Client: The target is a cupin type-2 domain-containing protein from Actinomycetota, possibly just one domain of it.

Target sequence: MGDLNALVQFADRGIVSKTLVDCPKVKLILFGMKTGQTISGHSAGTPATIHVLGGAGTIRIGETEYEGRPGCLYYMPAGQYHALTSTDDLVFLLDLFR

Starting binder: GFSNEESKWYNIENKEDVEKVVEEEGIEELAELYERLKKKGKVESFMVKKELDNGTSYYFELPGDYENLDVFEAKSLEEAYKKLEELLQ

In silico complex, binder last:
Amino acid sequence: MGDLNALVQFADRGIVSKTLVDCPKVKLILFGMKTGQTISGHSAGTPATIHVLGGAGTIRIGETEYEGRPGCLYYMPAGQYHALTSTDDLVFLLDLFR
Amino acid sequence: GFSNEESKWYNIENKEDVEKVVEEEGIEELAELYERLKKKGKVESFMVKKELDNGTSYYFELPGDYENLDVFEAKSLEEAYKKLEELLQ
Repeated sequence: MGDLNALVQFADRGIVSKTLVDCPKVKLILFGMKTGQTISGHSAGTPATIHVLGGAGTIRIGETEYEGRPGCLYYMPAGQYHALTSTDDLVFLLDLFR
Repeated sequence: GFSNEESKWYNIENKEDVEKVVEEEGIEELAELYERLKKKGKVESFMVKKELDNGTSYYFELPGDYENLDVFEAKSLEEAYKKLEELLQ
């Protein structure tokens, strides 16, 4: 697959994601969010992790808000509501565990 | 397996967001769906995911009052409305 920061794509309208792995037990999705873009309402009945790979963003998990930067890792239990706002062309990997 | 599927996500919080998606993707039926969701009053915002390799398949993610985030695929406006009526009862 190569370097994820080289693979990521951004768009001025809409948020581009790339599904890198889709297996019965694991799904890995690469997201690129231009500054100002927001994701809300994305949760599933499975646990998930967000690994920030580039840029910066505000990451809300439940009622807690975090400042994401490269190297940050967030865990979301199954059904955990979360939202993200890109503050500097945010790149992250979403891991879904089934 | 390995996948190279690309998707484009739109966060819909207001009518301006709908207008941007209609302009970008040509999905005119989204405007009617948005009005129906707002009329029911149970959905403040939602996400629309378009698979870039399949321009007729959309996934809807509805945050809010439901126990879990509702995710469903719709291939037509009629199918989307039917599923939403079931979820919003």

Consultant: All structures and binding effects here are computed predictions, and none is measured.

Client: What happens when the binder gets E to S at position 5, K to E at position 8 and E to F at position 23?

Consultant: Computed binding goes down, and no reliable pose emerges. Originally, binder E5 pairs its backbone with target T19, while binder K8 hydrogen-bonds to the backbone of target R13 and binder E23 forms a salt bridge with that arginine. Losing both links to R13 may be the cause, but the changes cannot be separated. The starting design remains the incumbent.

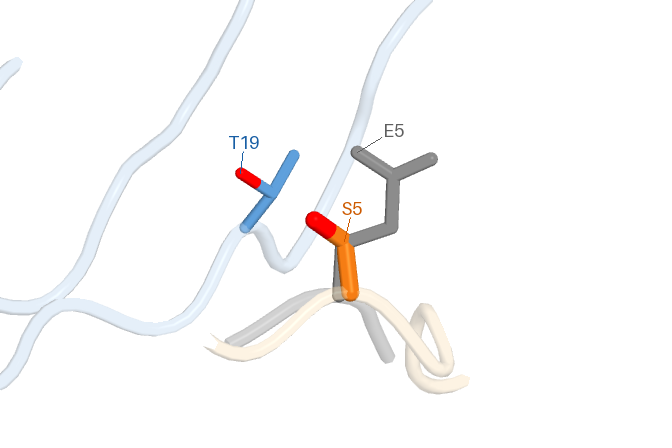
E to S at position 5 near target T19, with the old side chain gray, the new one orange and target residues blue. Each close-up shows one of several predicted models, with close polar atoms joined by dashes; only those that persist from model to model count as bonds in the text.

Client: What about E to W at position 6 with K to Q at position 49?

Consultant: This variant is predicted to bind more tightly. Binder E6 rests only against target K18, whereas the broad tryptophan ring covers target L7, Q9, V16, S17 and K18. Binder Q49 makes no lasting contact, but removes a positive charge near target K27. Better packing and less repulsion could both contribute, and both changes enter the incumbent.

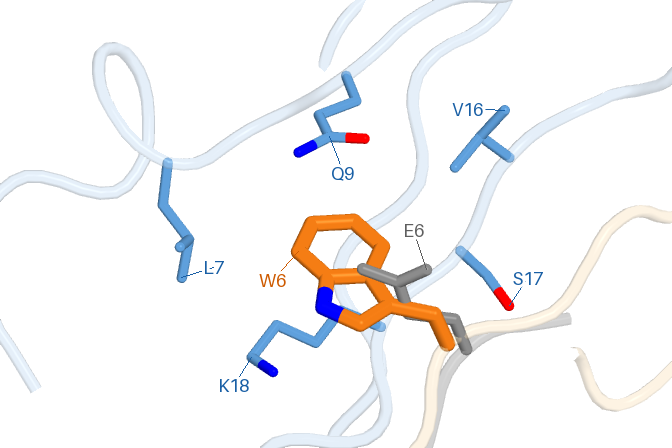
E to W at position 6, with target L7, Q9, V16, S17 and K18.

Client: And W to V at position 6, D to F at position 17 and D to T at position 70?

Consultant: Together they are predicted to be harmful. The pose shifts, and valine holds none of the tryptophan's contacts, probably because it is too short. Neither of the other new residues engages the target, and binder K8 loses its bond to target R13. The incumbent stays.

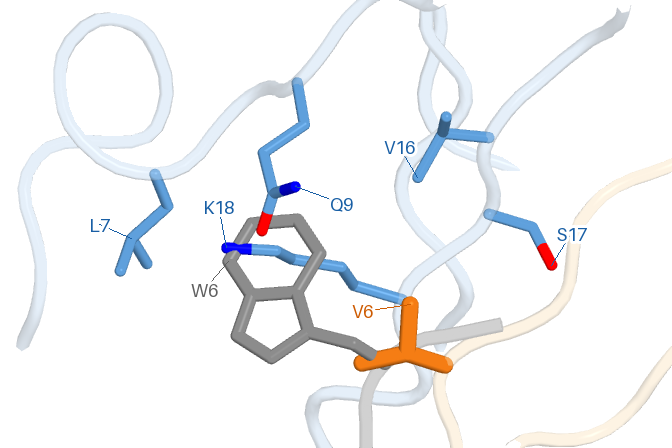
W to V at position 6, with target L7, Q9, V16, S17 and K18.

Client: How about S to G at position 7, Y to N at position 10 and E to M at position 61?

Consultant: Computed binding falls, and the binder sits differently. Its first strand loses the backbone pairing of S7 with target S17 and the packing of Y10 on target R13 and G14. Flexible glycine may loosen that strand. Binder M61 reaches target I39 and S40 as well as H42, apparently without compensating.

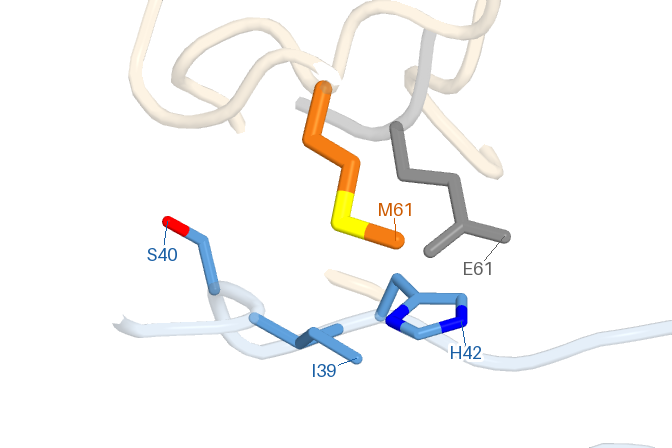
E to M at position 61 near target I39, S40 and H42, with the old binder laid onto the new pose.

Client: Take W to R at position 9, N to H at position 11 and D to W at position 70.

Consultant: Computed binding drops sharply, leaving no trustworthy pose. In the incumbent, binder W9 lies against target I15 and F31 and hydrogen-bonds to S17, binder N11 hydrogen-bonds to target S40, and binder D70 only grazes the target. A charge on that hydrophobic patch is a likely problem, though any of the three could contribute.

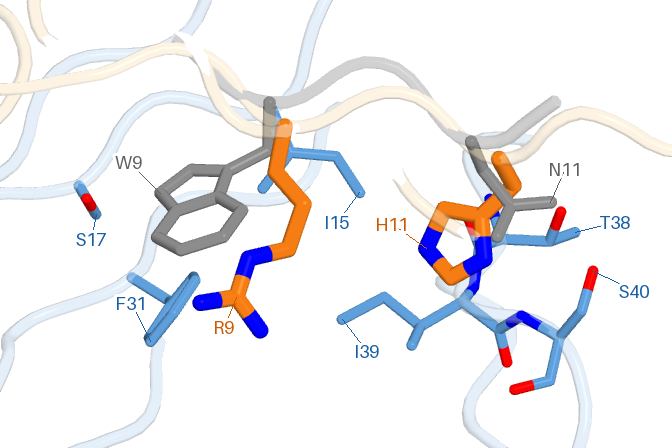
W to R at position 9 and N to H at position 11, laid onto the earlier pose, with target I15, S17, F31 and T38 to S40.

Client: What about K to V at position 8 with D to F at position 17?

Consultant: The variant is predicted to bind far more weakly, again without a dependable pose. Valine cannot donate the side-chain hydrogen bond that binder K8 gives the backbone of target R13. Binder D17 has no steady contact, which points toward the lysine, although phenylalanine could disturb the binder's own helix.

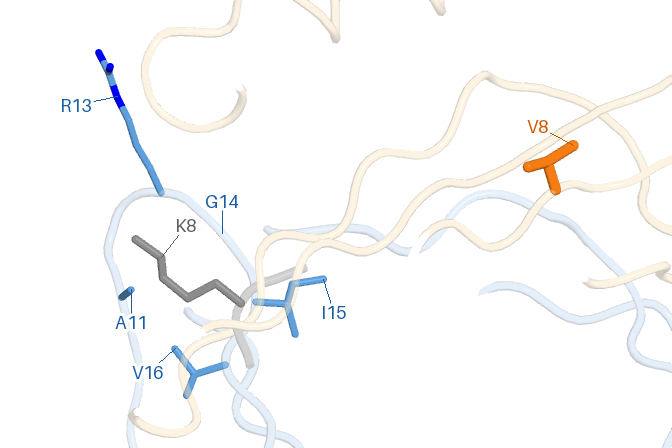
K to V at position 8, laid onto the earlier pose, with target A11 and R13 to V16.

Client: And S to I at position 7 with K to R at position 20?

Consultant: The pair is predicted to be harmful. Binder I7 keeps the backbone pairing with target S17, and binder R20, like the lysine, just brushes target R13. Nearby, binder E5 loses its bond to target T19, and binder K8 and Y10 lose links to target R13. The strand may settle less well despite some new packing.

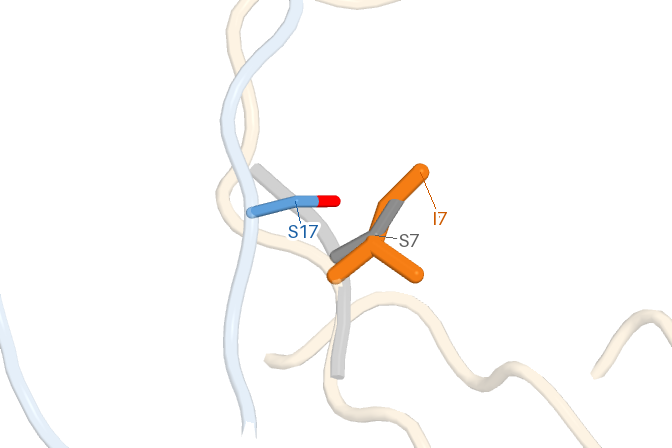
S to I at position 7, beside target S17.

Client: What does W to R at position 6 do alone?

Consultant: Computed binding goes down. Of the target patch that tryptophan covers, arginine keeps only K18, itself positively charged. This single change suggests that the broad ring matters and that length is no substitute.

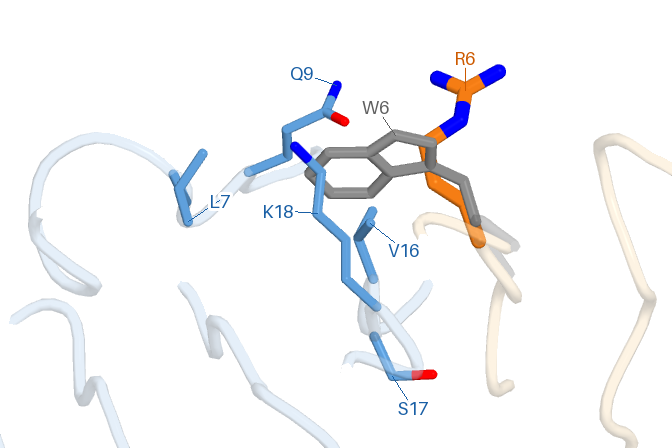
W to R at position 6, with target L7, Q9, V16, S17 and K18.

Client: And Y to R at position 10?

Consultant: It is predicted to weaken binding. Binder R10 still meets target R13 but loses G14, and neighboring binder N11 packs less extensively. An aromatic ring probably suits the target's arginine better than another positive charge does.

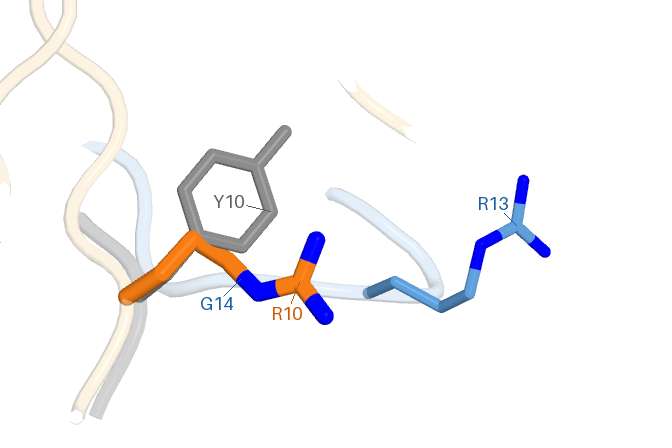
Y to R at position 10, with target R13 and G14.

Client: What about G to W at position 64?

Consultant: Computed binding is about unchanged. Neither residue in this binder loop makes a lasting target contact, so the bulk seems to go unused. The incumbent keeps its glycine.

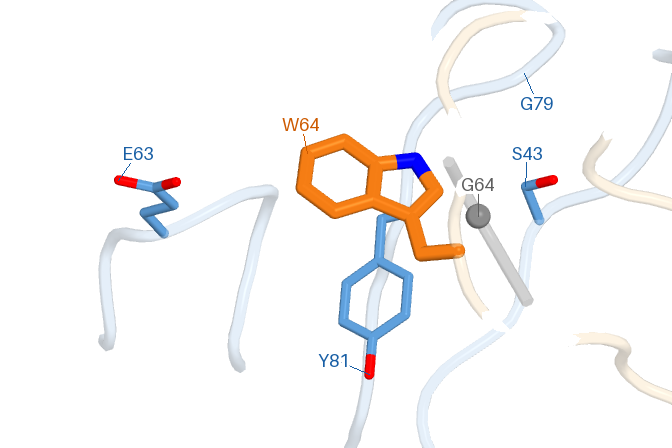
G to W at position 64, with target S43, E63, G79 and Y81.

Client: How does F to E at position 2 fare?

Consultant: It is predicted to be harmless, with no gain either. Binder F2 only skims target L20 and glutamate holds no contact, so little appears to be at stake.

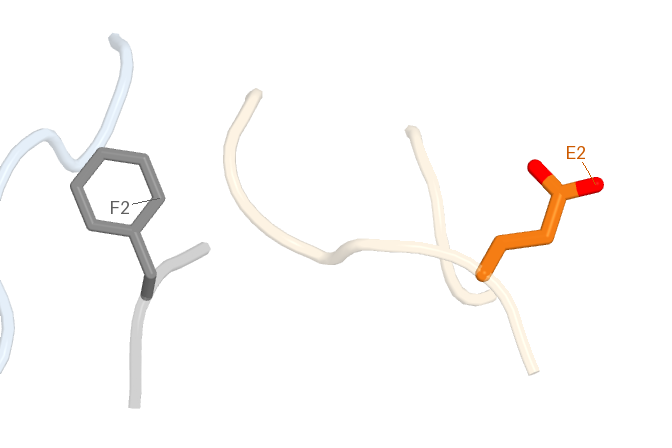
F to E at position 2, with the old binder laid onto the new pose and no target residue close enough to draw.

Client: And G to M at position 1?

Consultant: Computed binding holds level. Binder M1 forms a backbone hydrogen bond with target D22, which glycine only brushes, and binder S3 pairs with target L20. Bonds at a mobile chain end may be worth little, and the change is not kept.

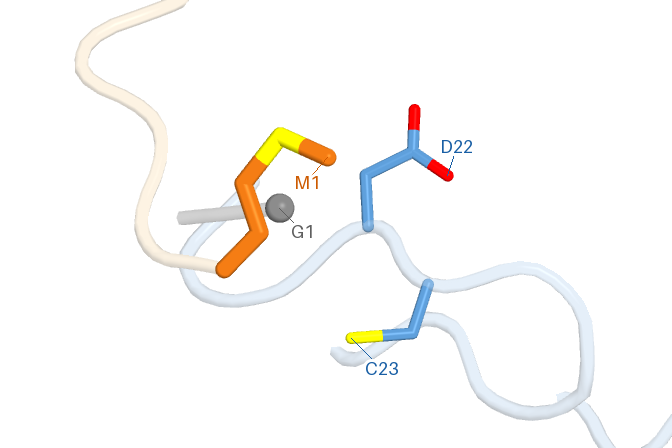
G to M at position 1, with target D22 and C23.

Client: Consider W to Y at position 6, W to H at position 9 and E to K at position 61.

Consultant: That variant is predicted to bind more weakly. Binder Y6 hydrogen-bonds to the backbone of target L7 and retains Q9 and K18, but no longer covers V16 or S17. Binder H9 keeps the tryptophan's partners, binder K61 still meets target H42, and binder N11 loses several contacts. Smaller rings may bury less surface, but no one change is isolated.

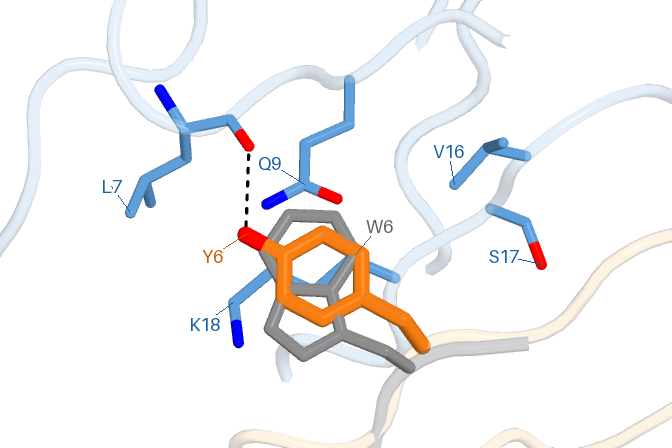
W to Y at position 6, with target L7, Q9, V16, S17 and K18.

Client: What about F to L at position 2 with E to S at position 24?

Consultant: They are predicted to be harmless overall. Binder L2 lightly touches target L20 and V21, while binder S24 mostly gives up the glutamate's packing on target R13. Gains and losses elsewhere may cancel, and the incumbent stands.

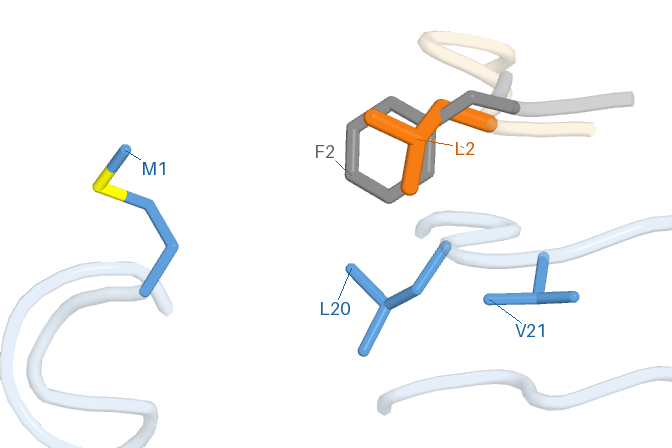
F to L at position 2, with target M1, L20 and V21.

Client: And W to S at position 9?

Consultant: Computed binding declines. The backbone pairing with target I15 survives, but the packing on target I15 and F31 and the hydrogen bond to S17 disappear. With nothing else changed, this suggests that the tryptophan side chain adds something strand pairing cannot supply.

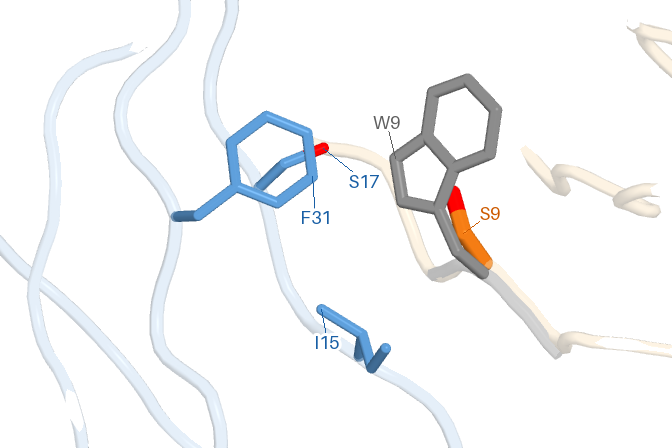
W to S at position 9, with target I15, S17 and F31.

Client: What does E to Q at position 5 do?

Consultant: Computed binding stays about the same. Both residues pair with target T19 through the backbone, so the charge seems dispensable. The incumbent keeps glutamate.

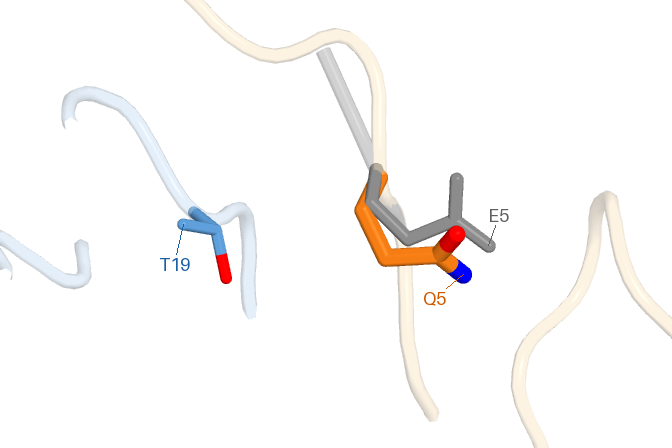
E to Q at position 5, beside target T19.

Client: How about F to Y at position 2, N to Q at position 4 and L to V at position 69?

Consultant: The set is predicted to be harmless but no improvement. Light touches become firmer as binder Y2 leans on target V21 and the backbone of binder Q4 bonds to target K18, while binder V69 loses a faint contact with target S43. None is carried forward.

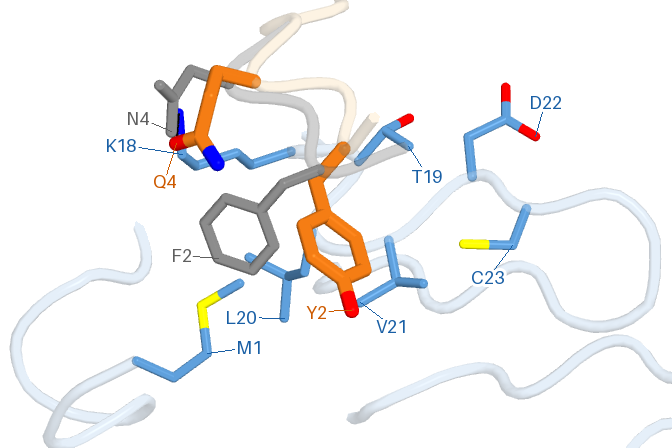
F to Y at position 2 and N to Q at position 4, with target M1 and K18 to C23.

Client: And K to E at position 20, E to K at position 44 and L to T at position 69?

Consultant: Computed binding goes up. In the binder's first helix, E20 replaces a like charge near target R13 with a salt bridge. Binder T69 goes beyond the leucine's light touch, forming backbone hydrogen bonds with target S43 and G79, and nearby binder Y66 gains target G62 and E63. Binder position 44 stays out of contact. Either the charge pairing or the loop's fit could explain the gain, and all three changes join the incumbent.

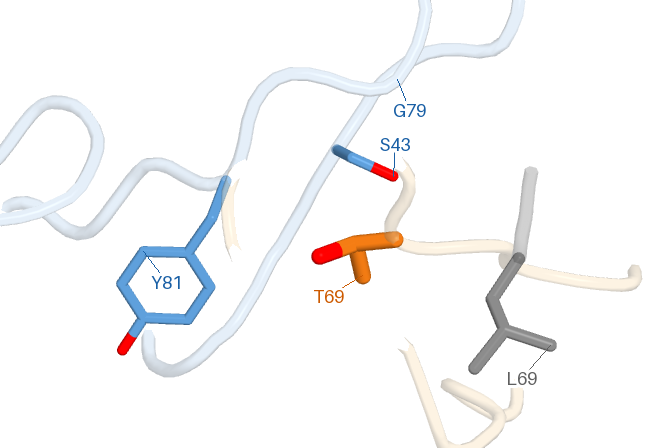
L to T at position 69 near target S43, G79 and Y81, with the old binder laid onto the new pose.

Client: What about N to D at position 14?

Consultant: It is predicted to be helpful and is kept. Neither residue steadily touches the target, so direct contacts do not explain this. Elsewhere, binder V21, Y59 and T69 gain packing on target R13, H42 and Y81, respectively, which suggests an indirect effect.

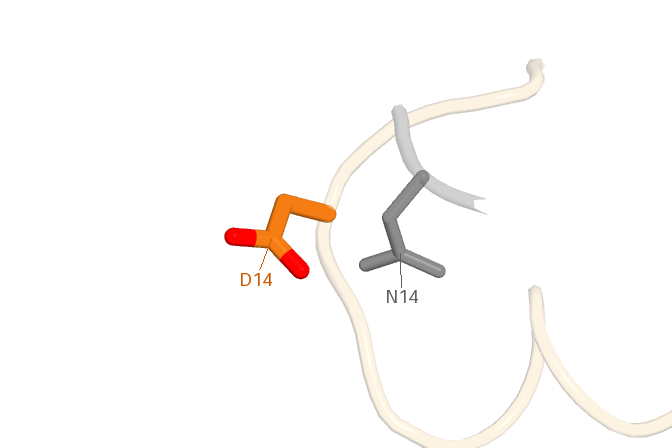
N to D at position 14, with the old binder laid onto the new pose and no target residue close enough to draw.

Client: Which design is best overall?

Consultant: The one just described, which carries W6, D14, E20, K44, Q49 and T69. It has a confidently modelled interface and is predicted to bind far more tightly than the start.

Its sequence: GFSNEWSKWYNIEDKEDVEEVVEEEGIEELAELYERLKKKGKVKSFMVQKELDNGTSYYFELPGDYENTDVFEAKSLEEAYKKLEELLQ

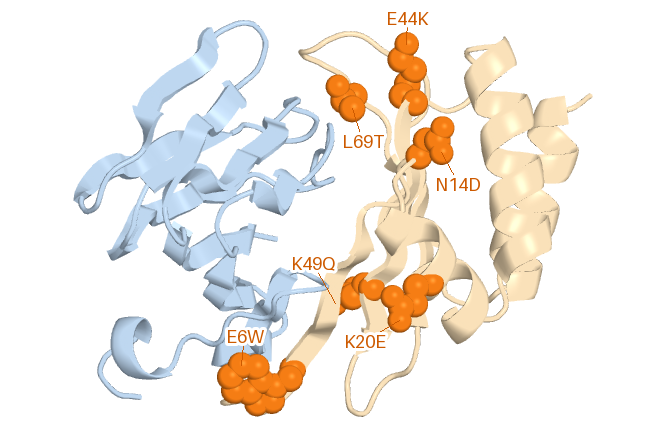
The whole final complex, with the target pale blue, the binder pale orange and side chains that differ from the start as orange spheres.

Client: What does this target want from a binder?

Consultant: The predictions favor a strand whose backbone pairs with target I15, S17 and T19, here through binder positions 9, 7 and 5. They favor tryptophan at binder position 6, over target Q9, V16 and K18, and at position 9, over target I15 and F31. Variants with smaller or charged residues at either position all have weaker computed binding.

Around target R13, the favored binder has lysine at position 8 to bond to the backbone, tyrosine at 10 for packing, and acidic helix residues such as E20. Farther along, binder N11 hydrogen-bonds to target S40, and the binder loop bearing Y66 and T69 fits against target S43 and G79 to Y81. The support for K8, N11, E20 and T69 comes only from combined changes, as does that for keeping S7.

The predictions argue against replacing either tryptophan or K8, and against arginine at binder position 10. They show little reward for the changes tried at the binder's N-terminus or for bulk at position 64.